Mutating a nanobody against bacterial ribosomal protein bL21

The target, bacterial large ribosomal subunit protein bL21: MYAVVRTGGQQYRVSTGDTITVKRLEAEVGAEVELSDILLIAGGDAGPQIGAPVVDGAVVRARVDSHQKGDKRETFKYIRRHRSRVRRGFRPSETTLTITAVEA

The starting binder, a 120-residue nanobody (VHH): EVQLVESGGGLVQPGGSLRLSCTTSTSIIDFFAMGWYRQAPGKQRELVASIYSDGREYYADSMKGRFTISRDNARNTVFLEMNNLTTEDTAVYYCNAIYFDEGEELFIYWGQGTQVTVSS

Computed backbone of the complex, before any changes:
């Protein structure tokens, strides 16, 4: 059984035991969180459950493993010379989660 | 781009049969699943039957033994054969398709619906 969840404007197809990296969540490392924006539940004994817009009554639980900065240094982004402005604000905050339950 | 077109709805007497068709504008072999849902007035849309790309079929409990889902990949068509109809089967029936693109992003497609009315 798996779910498609949306968080931070991105979709993730998850099953119990999977690890995903998402936009930073406001929970402490080690905390358990619920992902409630569930678009699809499928692959179990029941038929697919499609959200309208979300699947009501479904729950995806995850444990927060870490928070980090996603650093993307694009070295080729401007082939000219040095431009100074950019680098400071380009590291998006991320959260790594381990999926602990998918319940429909 | 993807279009689902239902046909075969209509008025039928109790105990009768209907066969619904859903034709897609693209190859159905690429869909994760296709299925039929229905919505009666004042009720929530409910799953009737689904067929996965690997050929597994699912039927809601109340439809088992009366309804059959099938597909013809060459014609990009999914069917719902409905037998032993009762007035409780009166609803708009919707074709549905579930697709994951190469980036695994989910897309859900719905048809416009076809009315099925079971009345004496």
């Amino acid at each position: 059984m798996y779910a498609v969840v949306r968080t931070g404007g991105q979709q993730y197809r998850v099953s119990t035991g999977d690890t995903i990296t998402v936009k930073r969540l406001e929970a402490e490392v080690g905390a358990e969180v619920e992902l409630s924006d569930i678009l699809l539940i499928a692959g179990g004994d029941a038929g697919p459950q499609i959200g309208a817009p979300v699947v009501d009554g479904a729950v995806v639980r995850a444990r927060v493993d870490s928070h980090q900065k996603g650093d993307k240094r694009e070295t080729f982004k401007y082939i000219r010379r040095h431009r100074s402005r950019v680098r400071r604000g380009f590291r998006p905050s991320e959260t790594t989660l381990t999926i602990t339950a998918v319940e429909a | 781009e993807v279009q689902l077109v239902e046909s075969g709805g209509g008025l039928v007497q109790p105990g009768g049969s209907l066969r619904l068709s859903c034709t897609t504008s693209t190859s159905i072999i690429d869909f994760f699943a296709m299925g039929w849902y229905r919505q009666a007035p004042g009720k929530q849309r409910e799953l009737v039957a689904s067929i996965y790309s690997d050929g597994r079929e699912y039927y809601a409990d109340s439809m088992k033994g009366r309804f059959t889902i099938s597909r013809d990949n060459a014609r990009n068509t999914v069917f719902l054969e409905m037998n032993n109809l009762t007035t409780e089967d009166t609803a708009v029936y919707y074709c549905n398709a579930i697709y994951f693109d190469e980036g695994e992003e989910l897309f859900i497609y719905w048809g416009q619906g076809t009315q099925v009315t079971v009345s004496s």

The site has two parts. Target strands supply Y2, V4, Q11, Y12, R13, L39, L40 and A42, while loop residues supply the glycine-rich run G43, G44, D45, A46, G47 and P48, plus I50. Numbering is sequential along each chain and follows no antibody scheme. All structures and outcomes here are computed predictions, with no assay behind them.

At the start, the binder's CDR3 lies across the strands through F100 and L106, with I98 and I108 reaching target I50. Binder F32 in CDR1 rests on target Y2 and A42, and CDR2 residues S50, Y52 and Y58 face the loop, helped by framework residues Y37, L47 and W110. Each design below puts one mutation into the parent, meaning the best binder up to that point.

Y58L, in CDR2, is predicted to diminish binding. The tyrosine lies against target A46 and G47, whereas leucine only grazes them and P48. Other contacts go too: binder F32 with target Y2, binder L47 with target G47, and binder I98 with target L40. A shorter, branched side chain probably covers this stretch of loop poorly. The parent keeps Y58.

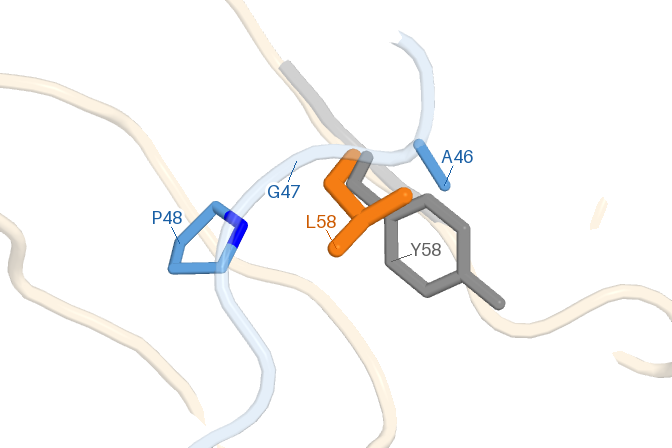
Y58L beside target A46, G47 and P48, with the old binder laid onto the new pose and, as in all close-ups, the old side chain gray, the new one orange and target residues blue. These views use one predicted model apiece and draw its polar contacts as dashes; a bond that most other predictions lack is treated as absent in the text.

With L106P in CDR3, computed binding goes down sharply, and the model finds no reliable pose. The leucine nestles against target V4, L39 and L40 while its backbone hydrogen bonds to target Q11. Proline has less reach, lacks a backbone NH and restricts the chain, so it plausibly disturbs both the packing and the hydrogen bond. It is not kept.

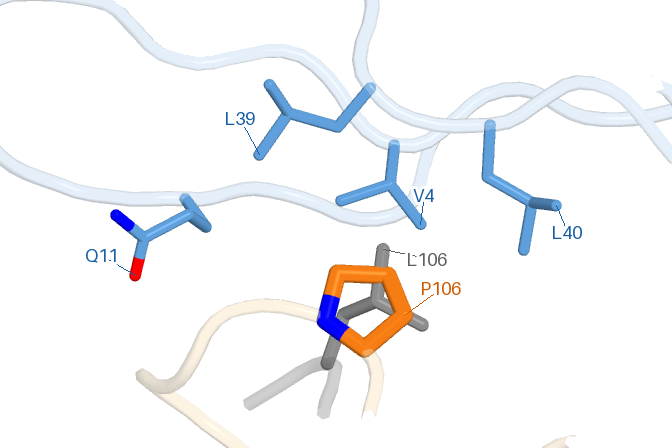
L106P with target V4, Q11, L39 and L40.

L106D, at the same position, is less likely to bind, by the model. Aspartate holds no lasting contact with the target. Its binder neighbor F107 takes over the V4, L39 and L40 patch, and binder I98 loses target I50. This suggests that the patch draws in a hydrophobic side chain even if CDR3 must rearrange to supply one. L106 stays.

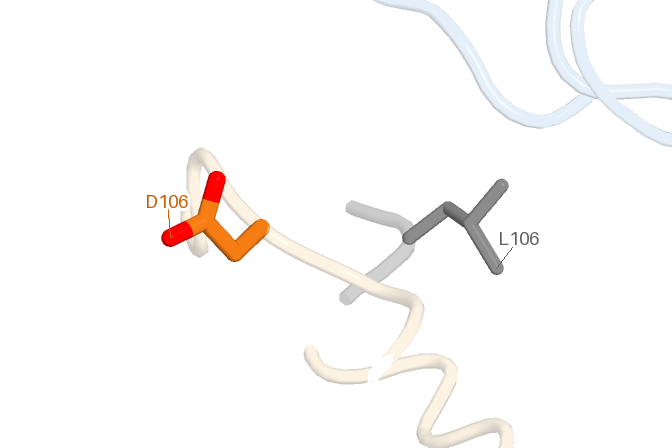
L106D, with the old binder laid onto the new pose and no target residue near enough to be drawn.

S50D, in CDR2, is predicted to destabilize the complex severely. The small, neutral serine sits against target P48, and with aspartate the binder cannot be placed with confidence. A likely reason is the cost of pressing a carboxylate against a proline ring, which offers nothing to replace the water it loses. The parent is unchanged.

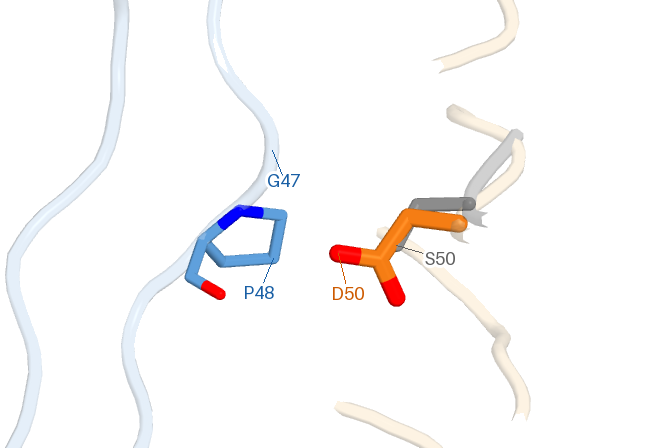
S50D with target G47 and P48.

F100Y adds just a hydroxyl to a CDR3 ring, and computed binding falls steeply. Phenylalanine contacts target V4, R13 and L40, but the tyrosine version has no dependable pose to inspect. My inference is that the ring fits closely, leaving either no room or no polar partner at its tip. The mutation is dropped.

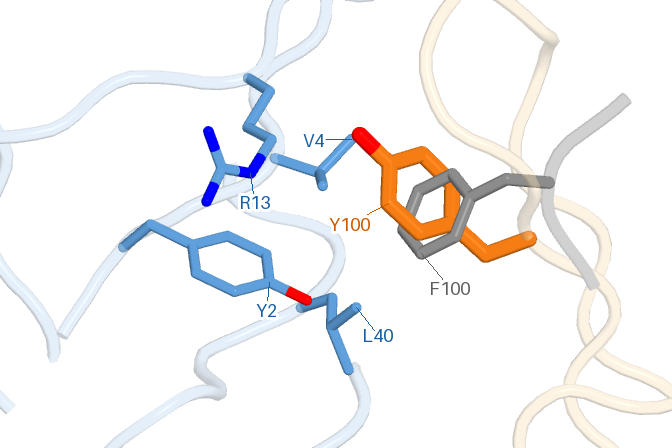
F100Y with target Y2, V4, R13 and L40.

F100D is far less likely to bind, by the model, and again no trustworthy pose emerges. One might expect aspartate to pair with target R13, but it gives up the ring that lies on V4 and L40. Being near an arginine does not seem to make this a place for an acid. F100 remains.

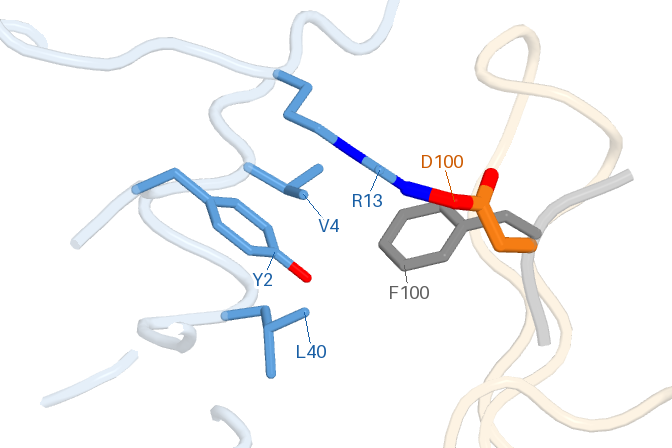
F100D with target Y2, V4, R13 and L40.

E105G, in CDR3, is predicted to boost binding. The residue itself only brushes target Q11, before and after, and the contacts change elsewhere. Binder F100 leaves target L40 and picks up Q11 and Y12, while binder R56 gains a hydrogen bond to the backbone of target G43. Glycine allows backbone angles that other residues resist, so it may let CDR3 settle differently, although removing the charge could also matter. This design becomes the parent.

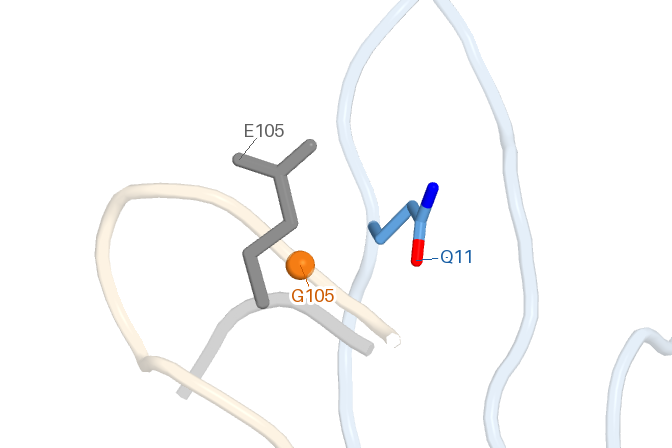
E105G with target Q11.

Y58F, made on that new parent, leaves computed binding about level. Phenylalanine rests on target A46 and G47 just as tyrosine does, so the hydroxyl appears dispensable. With no gain, it is not carried forward.

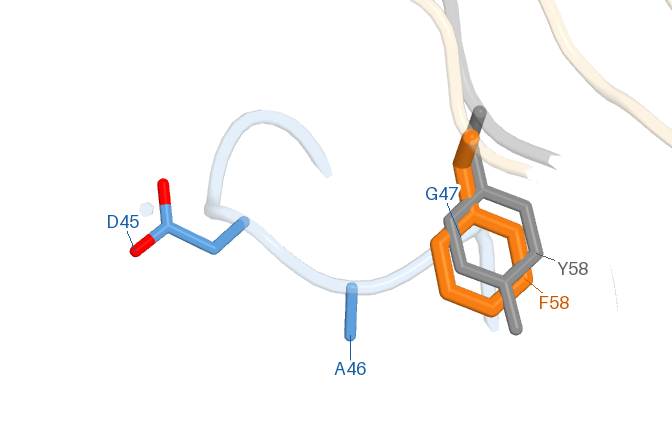
Y58F with target D45, A46 and G47.

For Y58R, the model likewise predicts essentially no change in binding. Arginine replaces the ring's contacts with packing on target D45 and G47 and a hydrogen bond to the backbone of G44. Tyrosine, phenylalanine and arginine all have reach and a flat group, which leucine lacks, and that may be what this loop needs. Y58 stays.

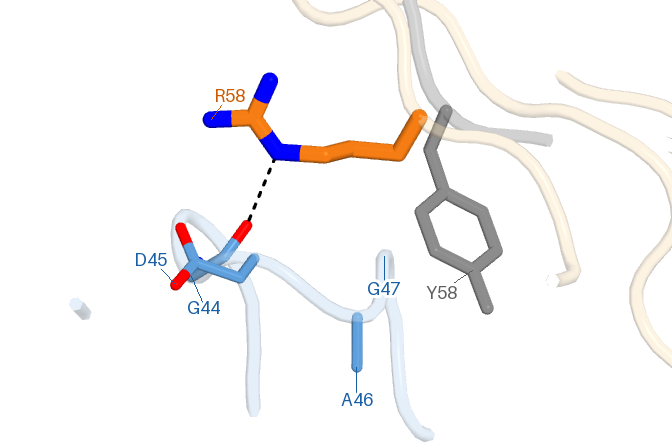
Y58R with target G44, D45, A46 and G47.

S50M is predicted to destabilize the complex. Methionine still touches target P48, as serine does, but binder Y52 loses its own contact with that proline. The longer side chain may crowd its neighbor out. Together with the aspartate result, this points to a position suited to something small and uncharged, and serine is retained.

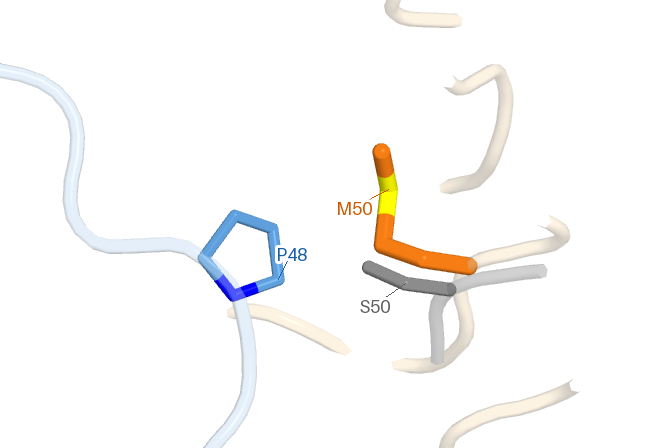
S50M with target P48.

R56T, in CDR2, is about as likely to bind as the parent, by the model. Arginine hydrogen bonds to the backbone of target G43, while threonine makes no consistent contact. That bond therefore seems to contribute little, and it is probably not why E105G helps. The parent keeps R56.

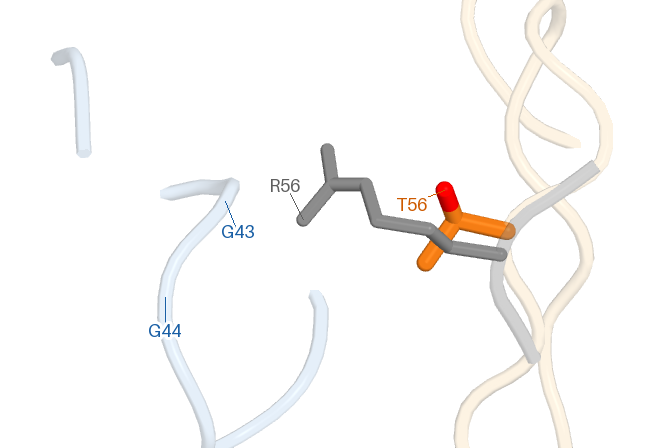
R56T with target G43 and G44.

With Y52V, also in CDR2, computed binding drops a long way. In the current parent, the tyrosine lies on target G43 and P48 and hydrogen bonds to the G43 backbone. Valine has no stable hold on the target, and the losses spread: binder L47 leaves target G47, binder S50 leaves P48, and binder R56 loses its bond to G43. Y52 appears to anchor this side of the interface, and it stays.

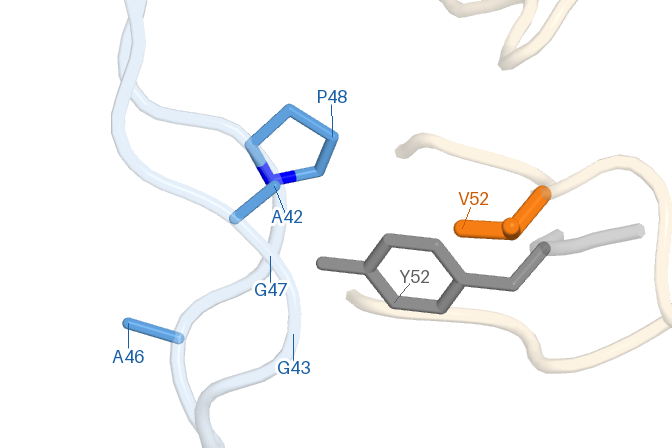
Y52V with target A42, G43, A46, G47 and P48.

F32W, in CDR1, makes no real difference to predicted binding. Tryptophan keeps the phenylalanine's contacts with target Y2 and A42 and extends to R13 and L40. There is room for the larger ring, but touching more of the target brings no computed benefit here, so the parent stands.

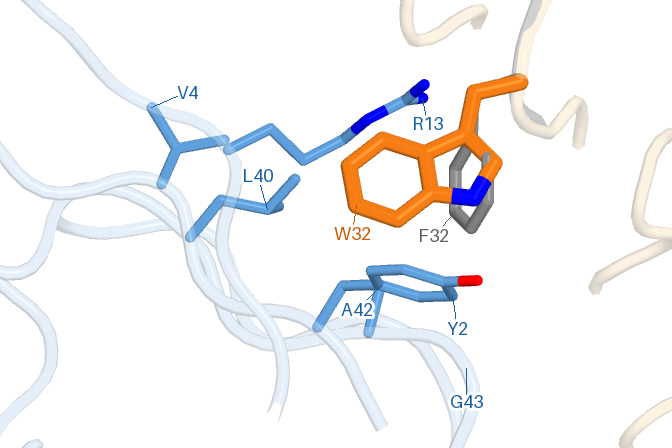
F32W with target Y2, V4, R13, L40, A42 and G43.

Y52F is predicted to diminish binding, though less drastically than valine. The ring stays on target P48 but loses both the packing and the hydrogen bond at G43, and binder R56 lets go of G43 too. Since R56T sheds that last bond without a predicted penalty, the missing tyrosine hydroxyl is the likelier cause. Both ring and hydroxyl seem useful at position 52, and tyrosine is kept.

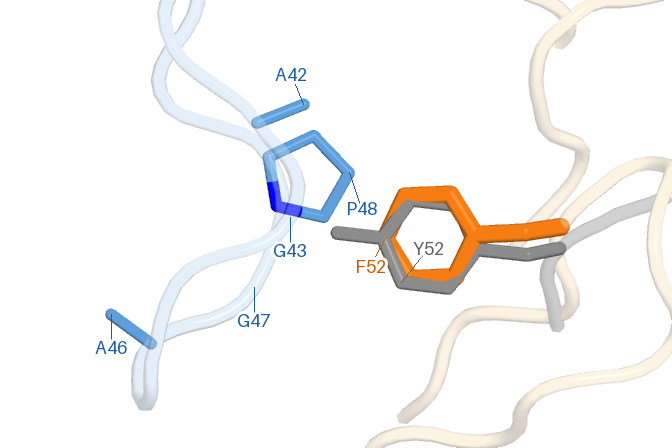
Y52F with target A42, G43, A46, G47 and P48.

F100L sends computed binding down sharply. In this parent the phenylalanine spans target V4, Q11, Y12 and R13, whereas leucine reaches only V4 and R13. Being hydrophobic is apparently not enough. Given the tyrosine and aspartate results, the position seems to need a flat ring with a nonpolar tip, and F100 is retained.

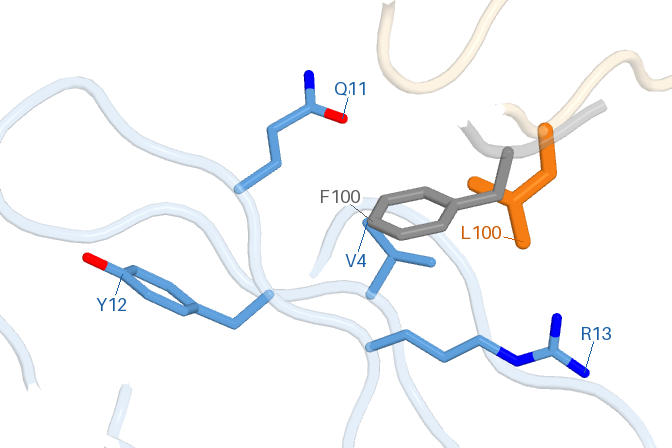
F100L with target V4, Q11, Y12 and R13.

F32D is predicted to stabilize the complex. The packing on target Y2 and A42 gives way to a salt bridge with target R13, and binder E102 now forms a salt bridge with the same arginine. As extra ring surface at position 32 brings nothing, charge pairing is plausibly the better use of this spot. Unlike F100D, it places an acid by R13 while keeping the F100 ring. This design becomes the parent.

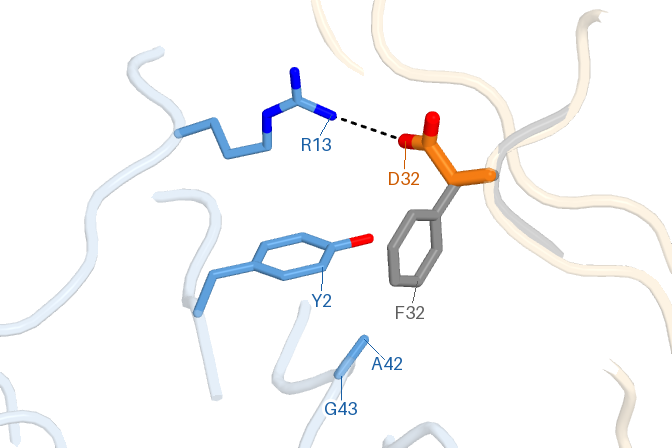
F32D with target Y2, R13, A42 and G43.

L106I is less likely to bind than that parent, by the model. Isoleucine preserves the backbone hydrogen bond to target Q11 and the contact with L40, but loses leucine's contacts with V4 and L39. The two residues are isomers, so shape is the probable explanation: branching nearer the backbone leaves part of the patch uncovered. L106 stays.

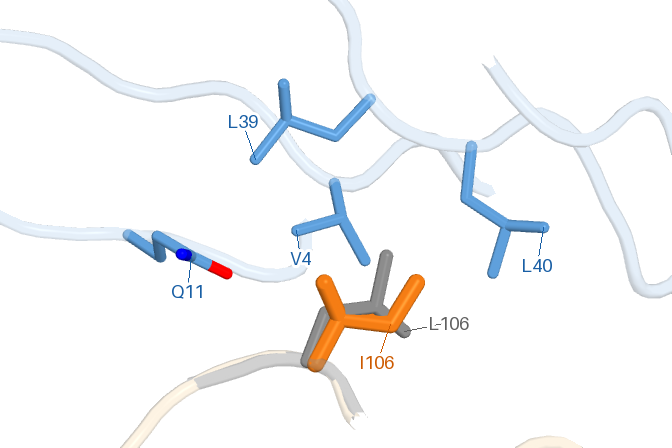
L106I with target V4, Q11, L39 and L40.

The best design overall is F32D+E105G, which is far more likely to bind than the starting nanobody, by the model, and has a confidently predicted interface. Its sequence: EVQLVESGGGLVQPGGSLRLSCTTSTSIIDFDAMGWYRQAPGKQRELVASIYSDGREYYADSMKGRFTISRDNARNTVFLEMNNLTTEDTAVYYCNAIYFDEGEGLFIYWGQGTQVTVSS

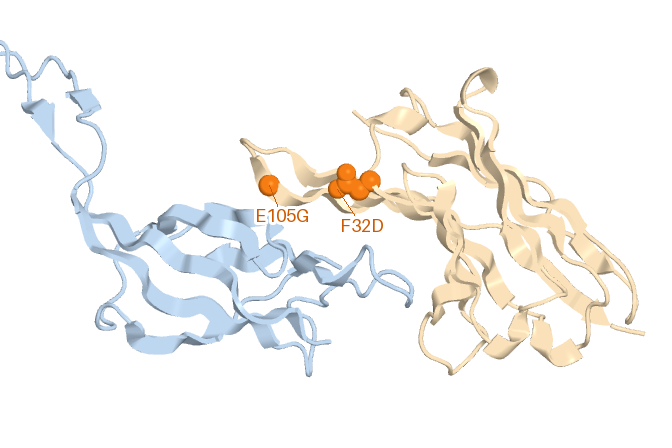
The whole final complex, with the target pale blue, the binder pale orange and the positions changed by F32D+E105G marked as orange spheres.

On the target's strands, the predictions favor closely fitted hydrophobic side chains from CDR3. Binder position 100 does best with phenylalanine across target V4, Q11, Y12 and R13, and position 106 with leucine on V4, L39 and L40, its backbone bonded to Q11. Binder I98 and I108 cover target I50, though neither is tested by mutation. Glycine is preferred to glutamate at binder position 105, and aspartate to a ring at 32, where it joins E102 in pairing with target R13.

On the target's loop, the predictions favor tyrosine at binder position 52, with its ring on P48 and a hydrogen bond to the G43 backbone, and a small, neutral serine at 50. Position 58 accepts an aromatic ring or arginine but fares worse with leucine, and 56 tolerates threonine. The changes they disfavor are acids at 50, 100 or 106, proline at 106, extra bulk at 50, and even the conservative-looking swaps F100Y, F100L, Y52F and L106I.